A binder for the C-terminal domain-containing PaaX family transcriptional regulator from Micrococcaceae faces a mixed chemical problem. The site combines hydrophobic helical surfaces with several arginines, whose charged tips need water or polar partners even when their aliphatic stems are buried.

Target sequence: MRPKVAQWWDLTALDEQFGDFLSLYGGAVQQWSALVGENPGDALAASTPELRREAFRYYIPMLTLWRRFPYRDPSLPLEYLPEGWKGPAARNAFLSTHRLIAPLAAAHAHELIHSGARLAAP

Starting design, an 85-residue minibinder: MSMKEKVKKKVEEFKEQARKEIKEYNAEDEEDIEEMELFLWFNANESLQELLDENGYYKEEKEIFDPFEKEAKKLVKELRKKNGR

Backbone model:
């Protein structure tokens, strides 16, 4: 049995990690909406292959980093979280960016599968 | 089947498919290698998401993600070796 609770109670280190995420991605949805608008469906429909590739190259590292965070709902009551807790802000930054550009990134990944030799072809 | 066994099975399926894709991929430059690397990470994330969807939300996603991440890192090394990088 793994001591899961002990891994999640270092709230200072976890909050620092959320701060690092915000440093990289806190402005991401604003930057992307300036490029593609605020509606993901419209963004996908109007996208170029180059835009979808750029979204893919941006999104995958962001998603992979987000997956490394421990579950953000610890057993401690929320009133005991450090003042200025960055979890909600980091979650909002991830989710808003994800909603906007994940379809673009997925479309590029799908194109790679179906055109398998495209990257190697002249 | 236990969740541990489901994770192990899904990781093996991910590895098998990834190795087929690496074998068939011919990179011409570093940008091509980086593209396939990101694609391997995309598939690792998708394999994890499929498992989570089949079993409901799971509080310990990091623990479940760790074996996918470990194998993805190995596969990136294999990709780079195959292409002389």

All structures and binding changes described here are computed rather than measured. Each variant introduces substitutions into the working design, the best binder so far, which initially meets the target through its second and third helices.

## Asn45→Leu

The predicted verdict on Asn45→Leu is greatly reduced binding. In helix 2, Asn45 rests against target Leu63 and hydrogen-bonds to target Thr64 and Arg67. A leucine side chain cannot form those bonds, which may explain why the variant has no reliable placement.

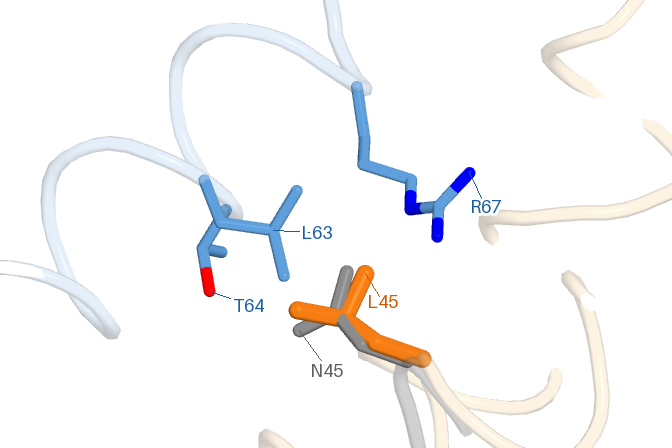
Asn45→Leu laid onto the earlier pose near target Leu63, Thr64 and Arg67, with the old side chain gray, the new one orange and target residues blue. These views use one predicted model apiece and draw its polar contacts as dashes; the description keeps to bonds found in a majority of the models.

## Asp32→Ile

The computed consequence of Asp32→Ile is preserved binding. Asp32, in helix 2, has no consistent partner, whereas isoleucine meets target Pro61 and Thr64 in a different binding pose. The new nonpolar contact brings no net advantage, and aspartate stays.

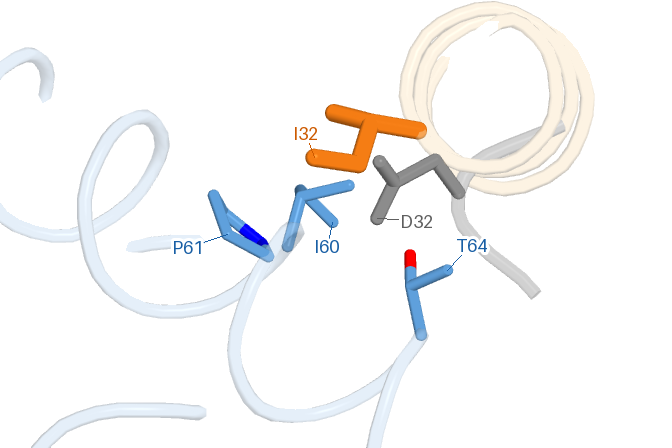
Asp32→Ile near target Ile60, Pro61 and Thr64, with the old binder laid onto the new pose.

## Glu35→Tyr and Lys59→Phe

Glu35→Tyr with Lys59→Phe is expected to make a far poorer binder. Glu35, in helix 2, pairs with target Arg53 and Arg57, hydrogen-bonds to target His108 and leans on target Leu112, while loop residue Lys59 only grazes target Tyr71. The variant cannot be placed with confidence. Losing the carboxylate is the likelier cause, although neither substitution is isolated.

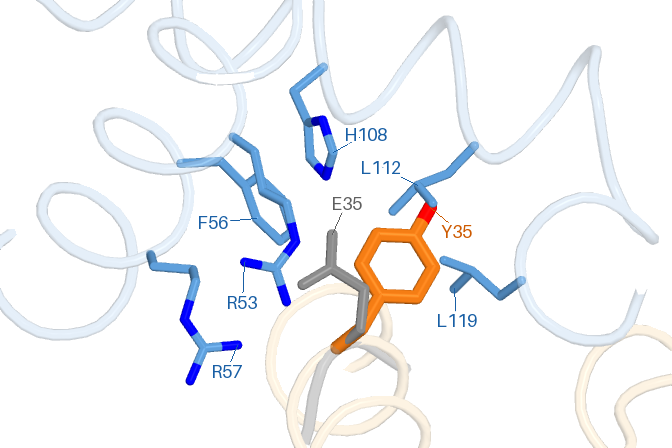
Glu35→Tyr laid onto the earlier pose near target Arg53, Arg57, His108 and Leu112.

## Asp32→Phe

With Asp32→Phe, the binder's modelled hold loosens. An aspartate without lasting contacts gives way to an aromatic ring, and the pose becomes uncertain. Since isoleucine is tolerated here, size or shape seems a better explanation than lost charge.

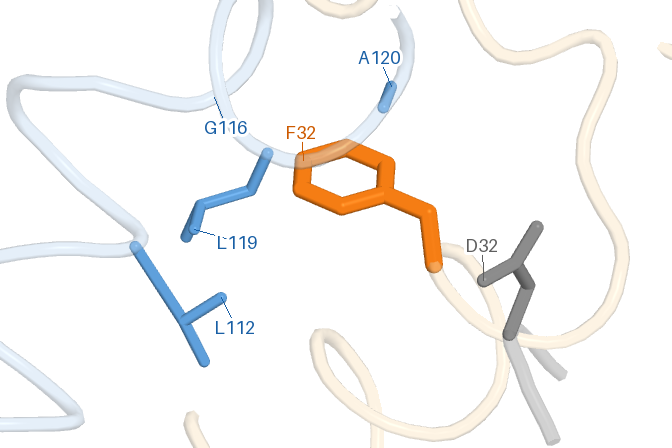
Asp32→Phe with target Leu112, Gly116, Leu119 and Ala120.

## Asn45→His

Modelling suggests that, upon Asn45→His, the binder gains a great deal of affinity. Histidine keeps asparagine's contact with target Leu63 and its hydrogen bonds to target Thr64 and Arg67. It also lies against the latter two and adds a backbone hydrogen bond with that arginine. Elsewhere, binder Trp41 reaches target Ile60, and binder Lys73 approaches the like-charged target Arg68. The imidazole plausibly succeeds by adding surface while retaining the polarity that leucine lacks. This variant becomes the working design.

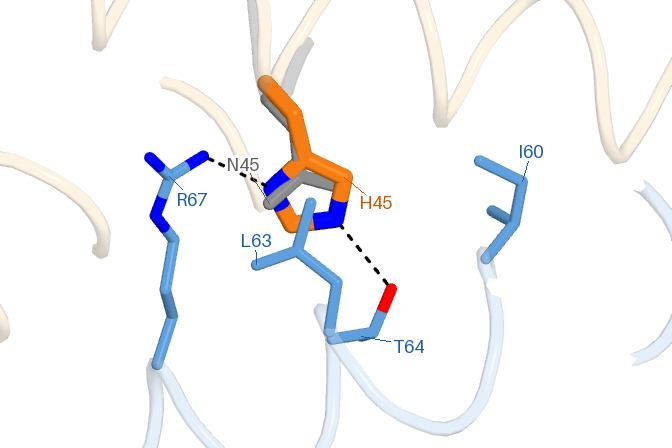
Asn45→His with target Ile60, Leu63, Thr64 and Arg67.

## Asp32→Tyr and Glu69→Leu

Versus the working design, Asp32→Tyr with Glu69→Leu is predicted to bind far worse. Asp32 has no regular partner, but Glu69, in helix 3, lies against target Arg68 and forms a salt bridge that leucine cannot replace. No dependable pose emerges. Both changes may contribute, given the earlier result with a ring at position 32.

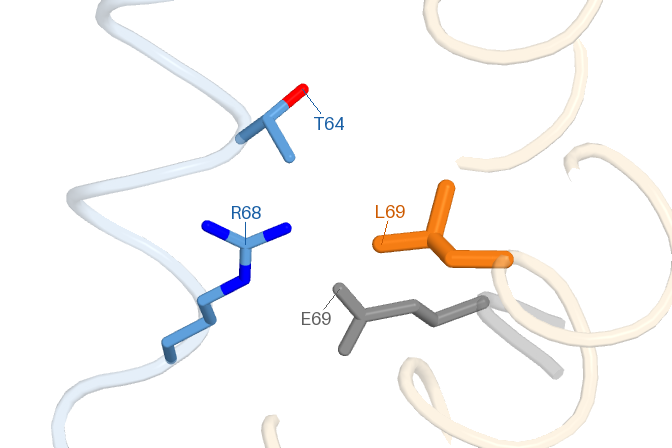
Glu69→Leu laid onto the earlier pose near target Thr64 and Arg68.

## Glu28→Asp

The predicted verdict on Glu28→Asp is essentially unchanged binding. This loop glutamate has no persistent contact, and the shorter acid only brushes target Arg118. Binder Tyr25, Met36 and Phe39 gain contact with target Leu119 without evident benefit, and the substitution is not kept.

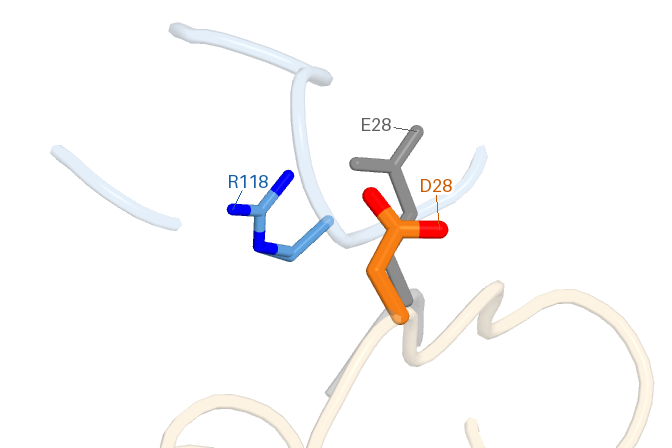
Glu28→Asp with target Arg118.

## Glu21→Tyr and Phe42→Tyr

The computed consequence of Glu21→Tyr with Phe42→Tyr is strengthened binding. In helix 1, Tyr21 settles against target Leu119, where glutamate had no stable contact. In helix 2, Tyr42 covers the same target residues as phenylalanine: Phe56, Ile60, Ala106 and Ala109. Binder Tyr25 also meets target Leu119, and binder Asn26 forms a backbone-to-backbone hydrogen bond with target Arg118. Wider coverage of this target loop may explain the gain, but neither substitution can be credited alone. Both are carried forward.

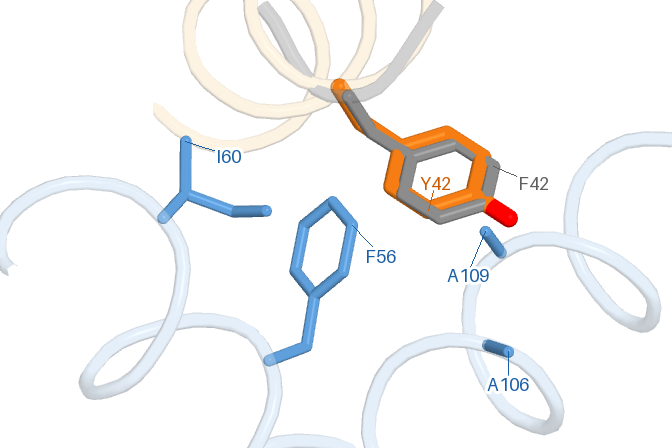
Phe42→Tyr with target Phe56, Ile60, Ala106 and Ala109.

## Tyr25→Phe and Glu28→Asp

Tyr25→Phe with Glu28→Asp is expected to be on par with the working design. In the binder's loop, Tyr25 lies against target Arg118 and Leu119, and Glu28 now pairs with that arginine. Neither replacement sustains a contact, suggesting that these interactions contribute little. Neither is adopted.

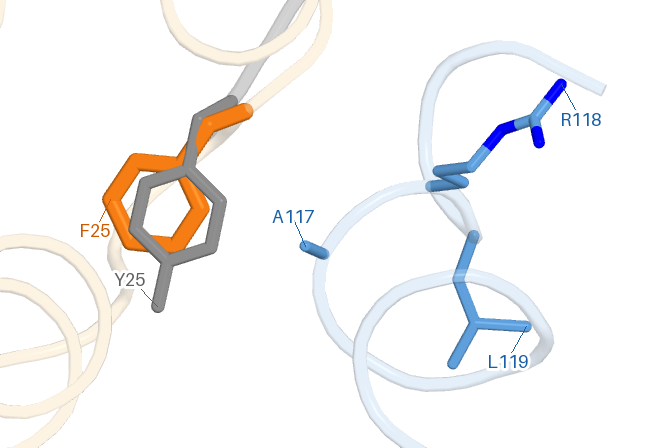
Tyr25→Phe with target Ala117, Arg118 and Leu119.

## Gln49→Ala

With Gln49→Ala, the modelled hold on the target loosens. Gln49, in helix 2, hydrogen-bonds to target Arg67, which alanine scarcely reaches. That missing bond probably matters, although binder Glu24 and Asn26 also lose their respective contacts with target Ala120 and Arg118.

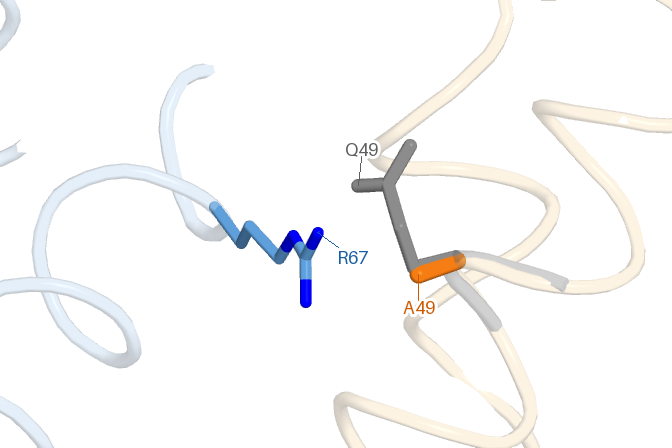
Gln49→Ala with target Arg67.

## Glu34→Tyr and Leu38→Met

Modelling suggests that, upon Glu34→Tyr and Leu38→Met in helix 2, the binder retains its affinity. Tyr34 exchanges a salt bridge with target Arg57 for packing, while Met38 keeps leucine's contacts with target Phe56, Ile60 and Pro61 but leaves the arginine. Binder Glu31 picks up a bridge to target Arg57, perhaps compensating. Binder Asn26, Glu28 and Asp32 lose interactions with target Arg118. The working design stands.

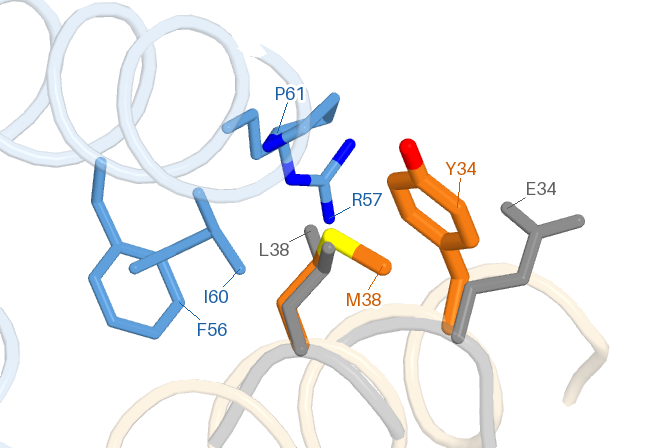
Glu34→Tyr and Leu38→Met with target Phe56, Arg57, Ile60 and Pro61.

## Tyr25→Arg and His45→Ala

Versus the working design, Tyr25→Arg with His45→Ala is predicted to bind much worse. Alanine gives up histidine's hydrogen bonds and merely skims target Leu63 and Arg67, while Arg25 loses tyrosine's contacts with target Arg118 and Leu119. The pose shifts, and binder Glu24, Asn26 and Glu28 lose their contacts with the target loop. Position 45 is the stronger suspect, since position 25 earlier shed its contacts harmlessly, but the added positive charge may also count.

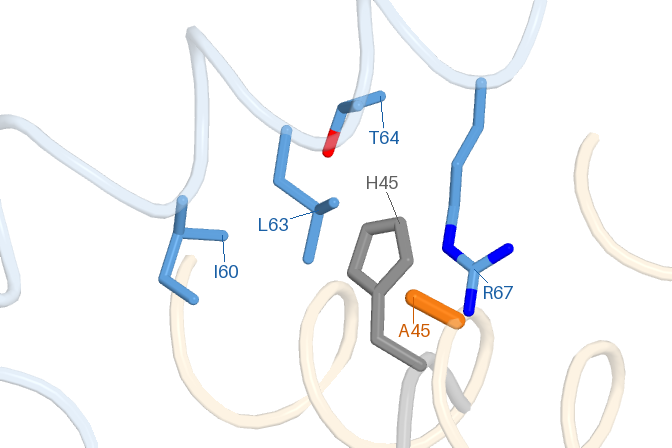
His45→Ala with target Ile60, Leu63, Thr64 and Arg67.

## Glu28→Tyr and Glu35→Tyr

The predicted verdict on Glu28→Tyr with Glu35→Tyr is sharply reduced binding. The substitutions remove acids paired with target Arg118 and Arg53, respectively, and no trustworthy pose remains. Both variants containing Tyr35 fare badly, which implicates Glu35, also a partner of target His108 and Leu112, without isolating it.

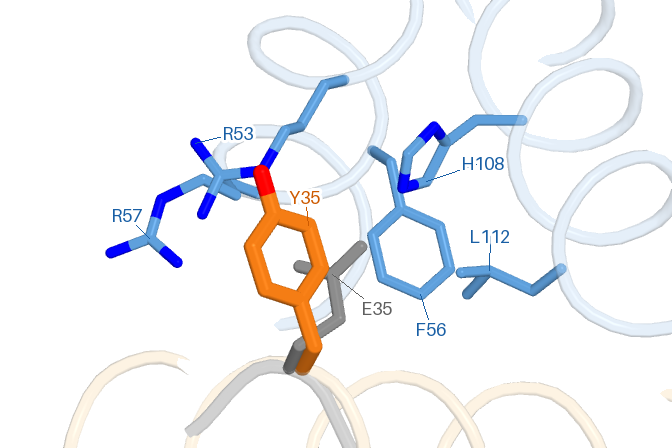
Glu35→Tyr laid onto the earlier pose near target Arg53, Phe56, Arg57, His108 and Leu112.

## Gln49→Glu and Glu61→Arg

The computed consequence of Gln49→Glu with Glu61→Arg is weakened binding. Glu49 turns a hydrogen bond with target Arg67 into a salt bridge. In helix 3, however, Glu61 bridges target Arg67 and Arg72, and its replacement holds neither. Reversing the charge beside these arginines probably outweighs the new pairing.

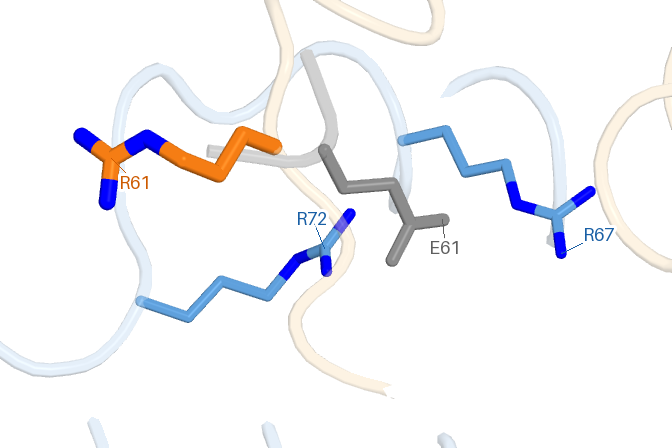
Glu61→Arg with target Arg67 and Arg72.

## Glu28→Ile

Glu28→Ile is expected to roughly match the working design. The salt bridge to target Arg118 disappears, as does binder Asn26's backbone bond to that residue. Ion pairs between loops often yield little because water competes for both charges, which may apply here. Glutamate is retained.

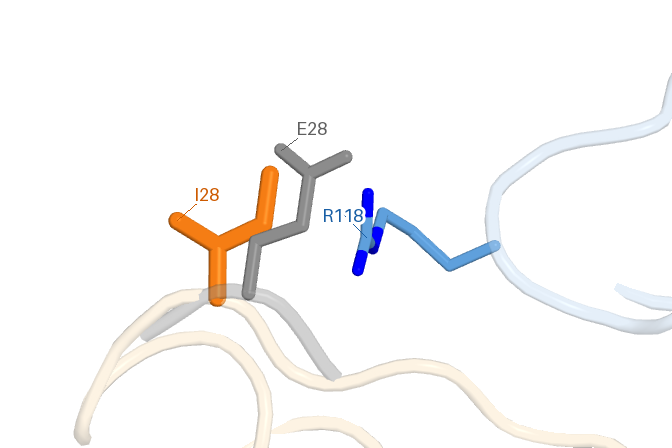
Glu28→Ile with target Arg118.

## Asn26→Arg

With Asn26→Arg, the modelled hold is about the same. This loop position trades its backbone bond with target Arg118 for glancing contacts with target Arg118, Ala120 and Ala121, and binder Asp32 stops resting against that arginine. This edge again appears forgiving, and the substitution is not kept.

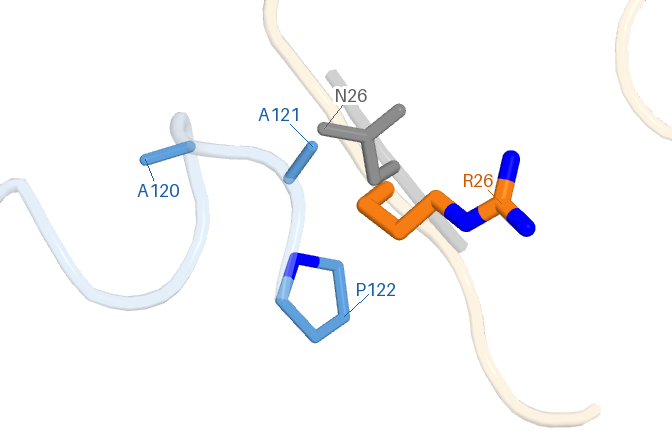
Asn26→Arg with target Ala120, Ala121 and Pro122.

## What the predictions favor

The best design combines Glu21→Tyr, Phe42→Tyr and Asn45→His, and is predicted to bind far better than the start, with a confidently modelled interface.

Final sequence: MSMKEKVKKKVEEFKEQARKYIKEYNAEDEEDIEEMELFLWYNAHESLQELLDENGYYKEEKEIFDPFEKEAKKLVKELRKKNGR

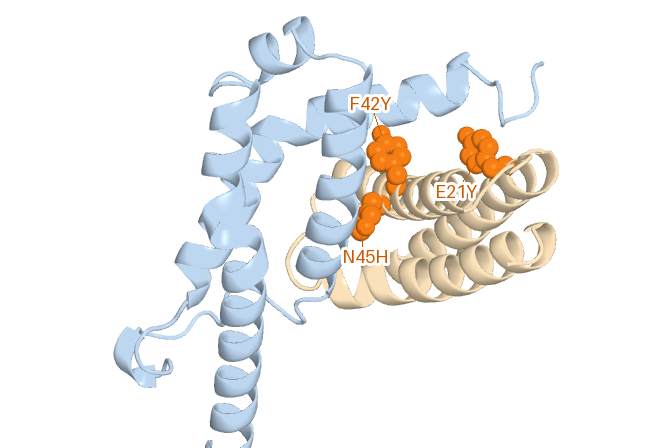
The final complex, with the target pale blue, the binder pale orange and side chains that differ from the start as orange spheres.

The predictions favor a hydrophobic face on helix 2 bordered by partners for the target's arginines. Binder Leu38, Phe39 and Tyr42 cover the patch around target Phe56, Ile60, Ala109 and Leu112, although no variant tests removing that bulk. The clearest preference is at position 45, where histidine both packs and hydrogen-bonds against target Thr64 and Arg67.

Around this core, the favored binder offers a hydrogen-bonding side chain at 49 and, judging from paired substitutions, acids at 35, 61 and 69. Tyrosines at 21 and 42 help when introduced together. Loop positions 26 and 28 are permissive, and positions 34 and 38 accept tyrosine and methionine jointly, so not every modelled salt bridge is essential.

The predictions argue against leucine at 45, alanine at 49 and an aromatic ring at 32. With less certainty about individual causes, they also disfavor alanine at 45, tyrosine at 35, leucine at 69 and a positive charge at 61.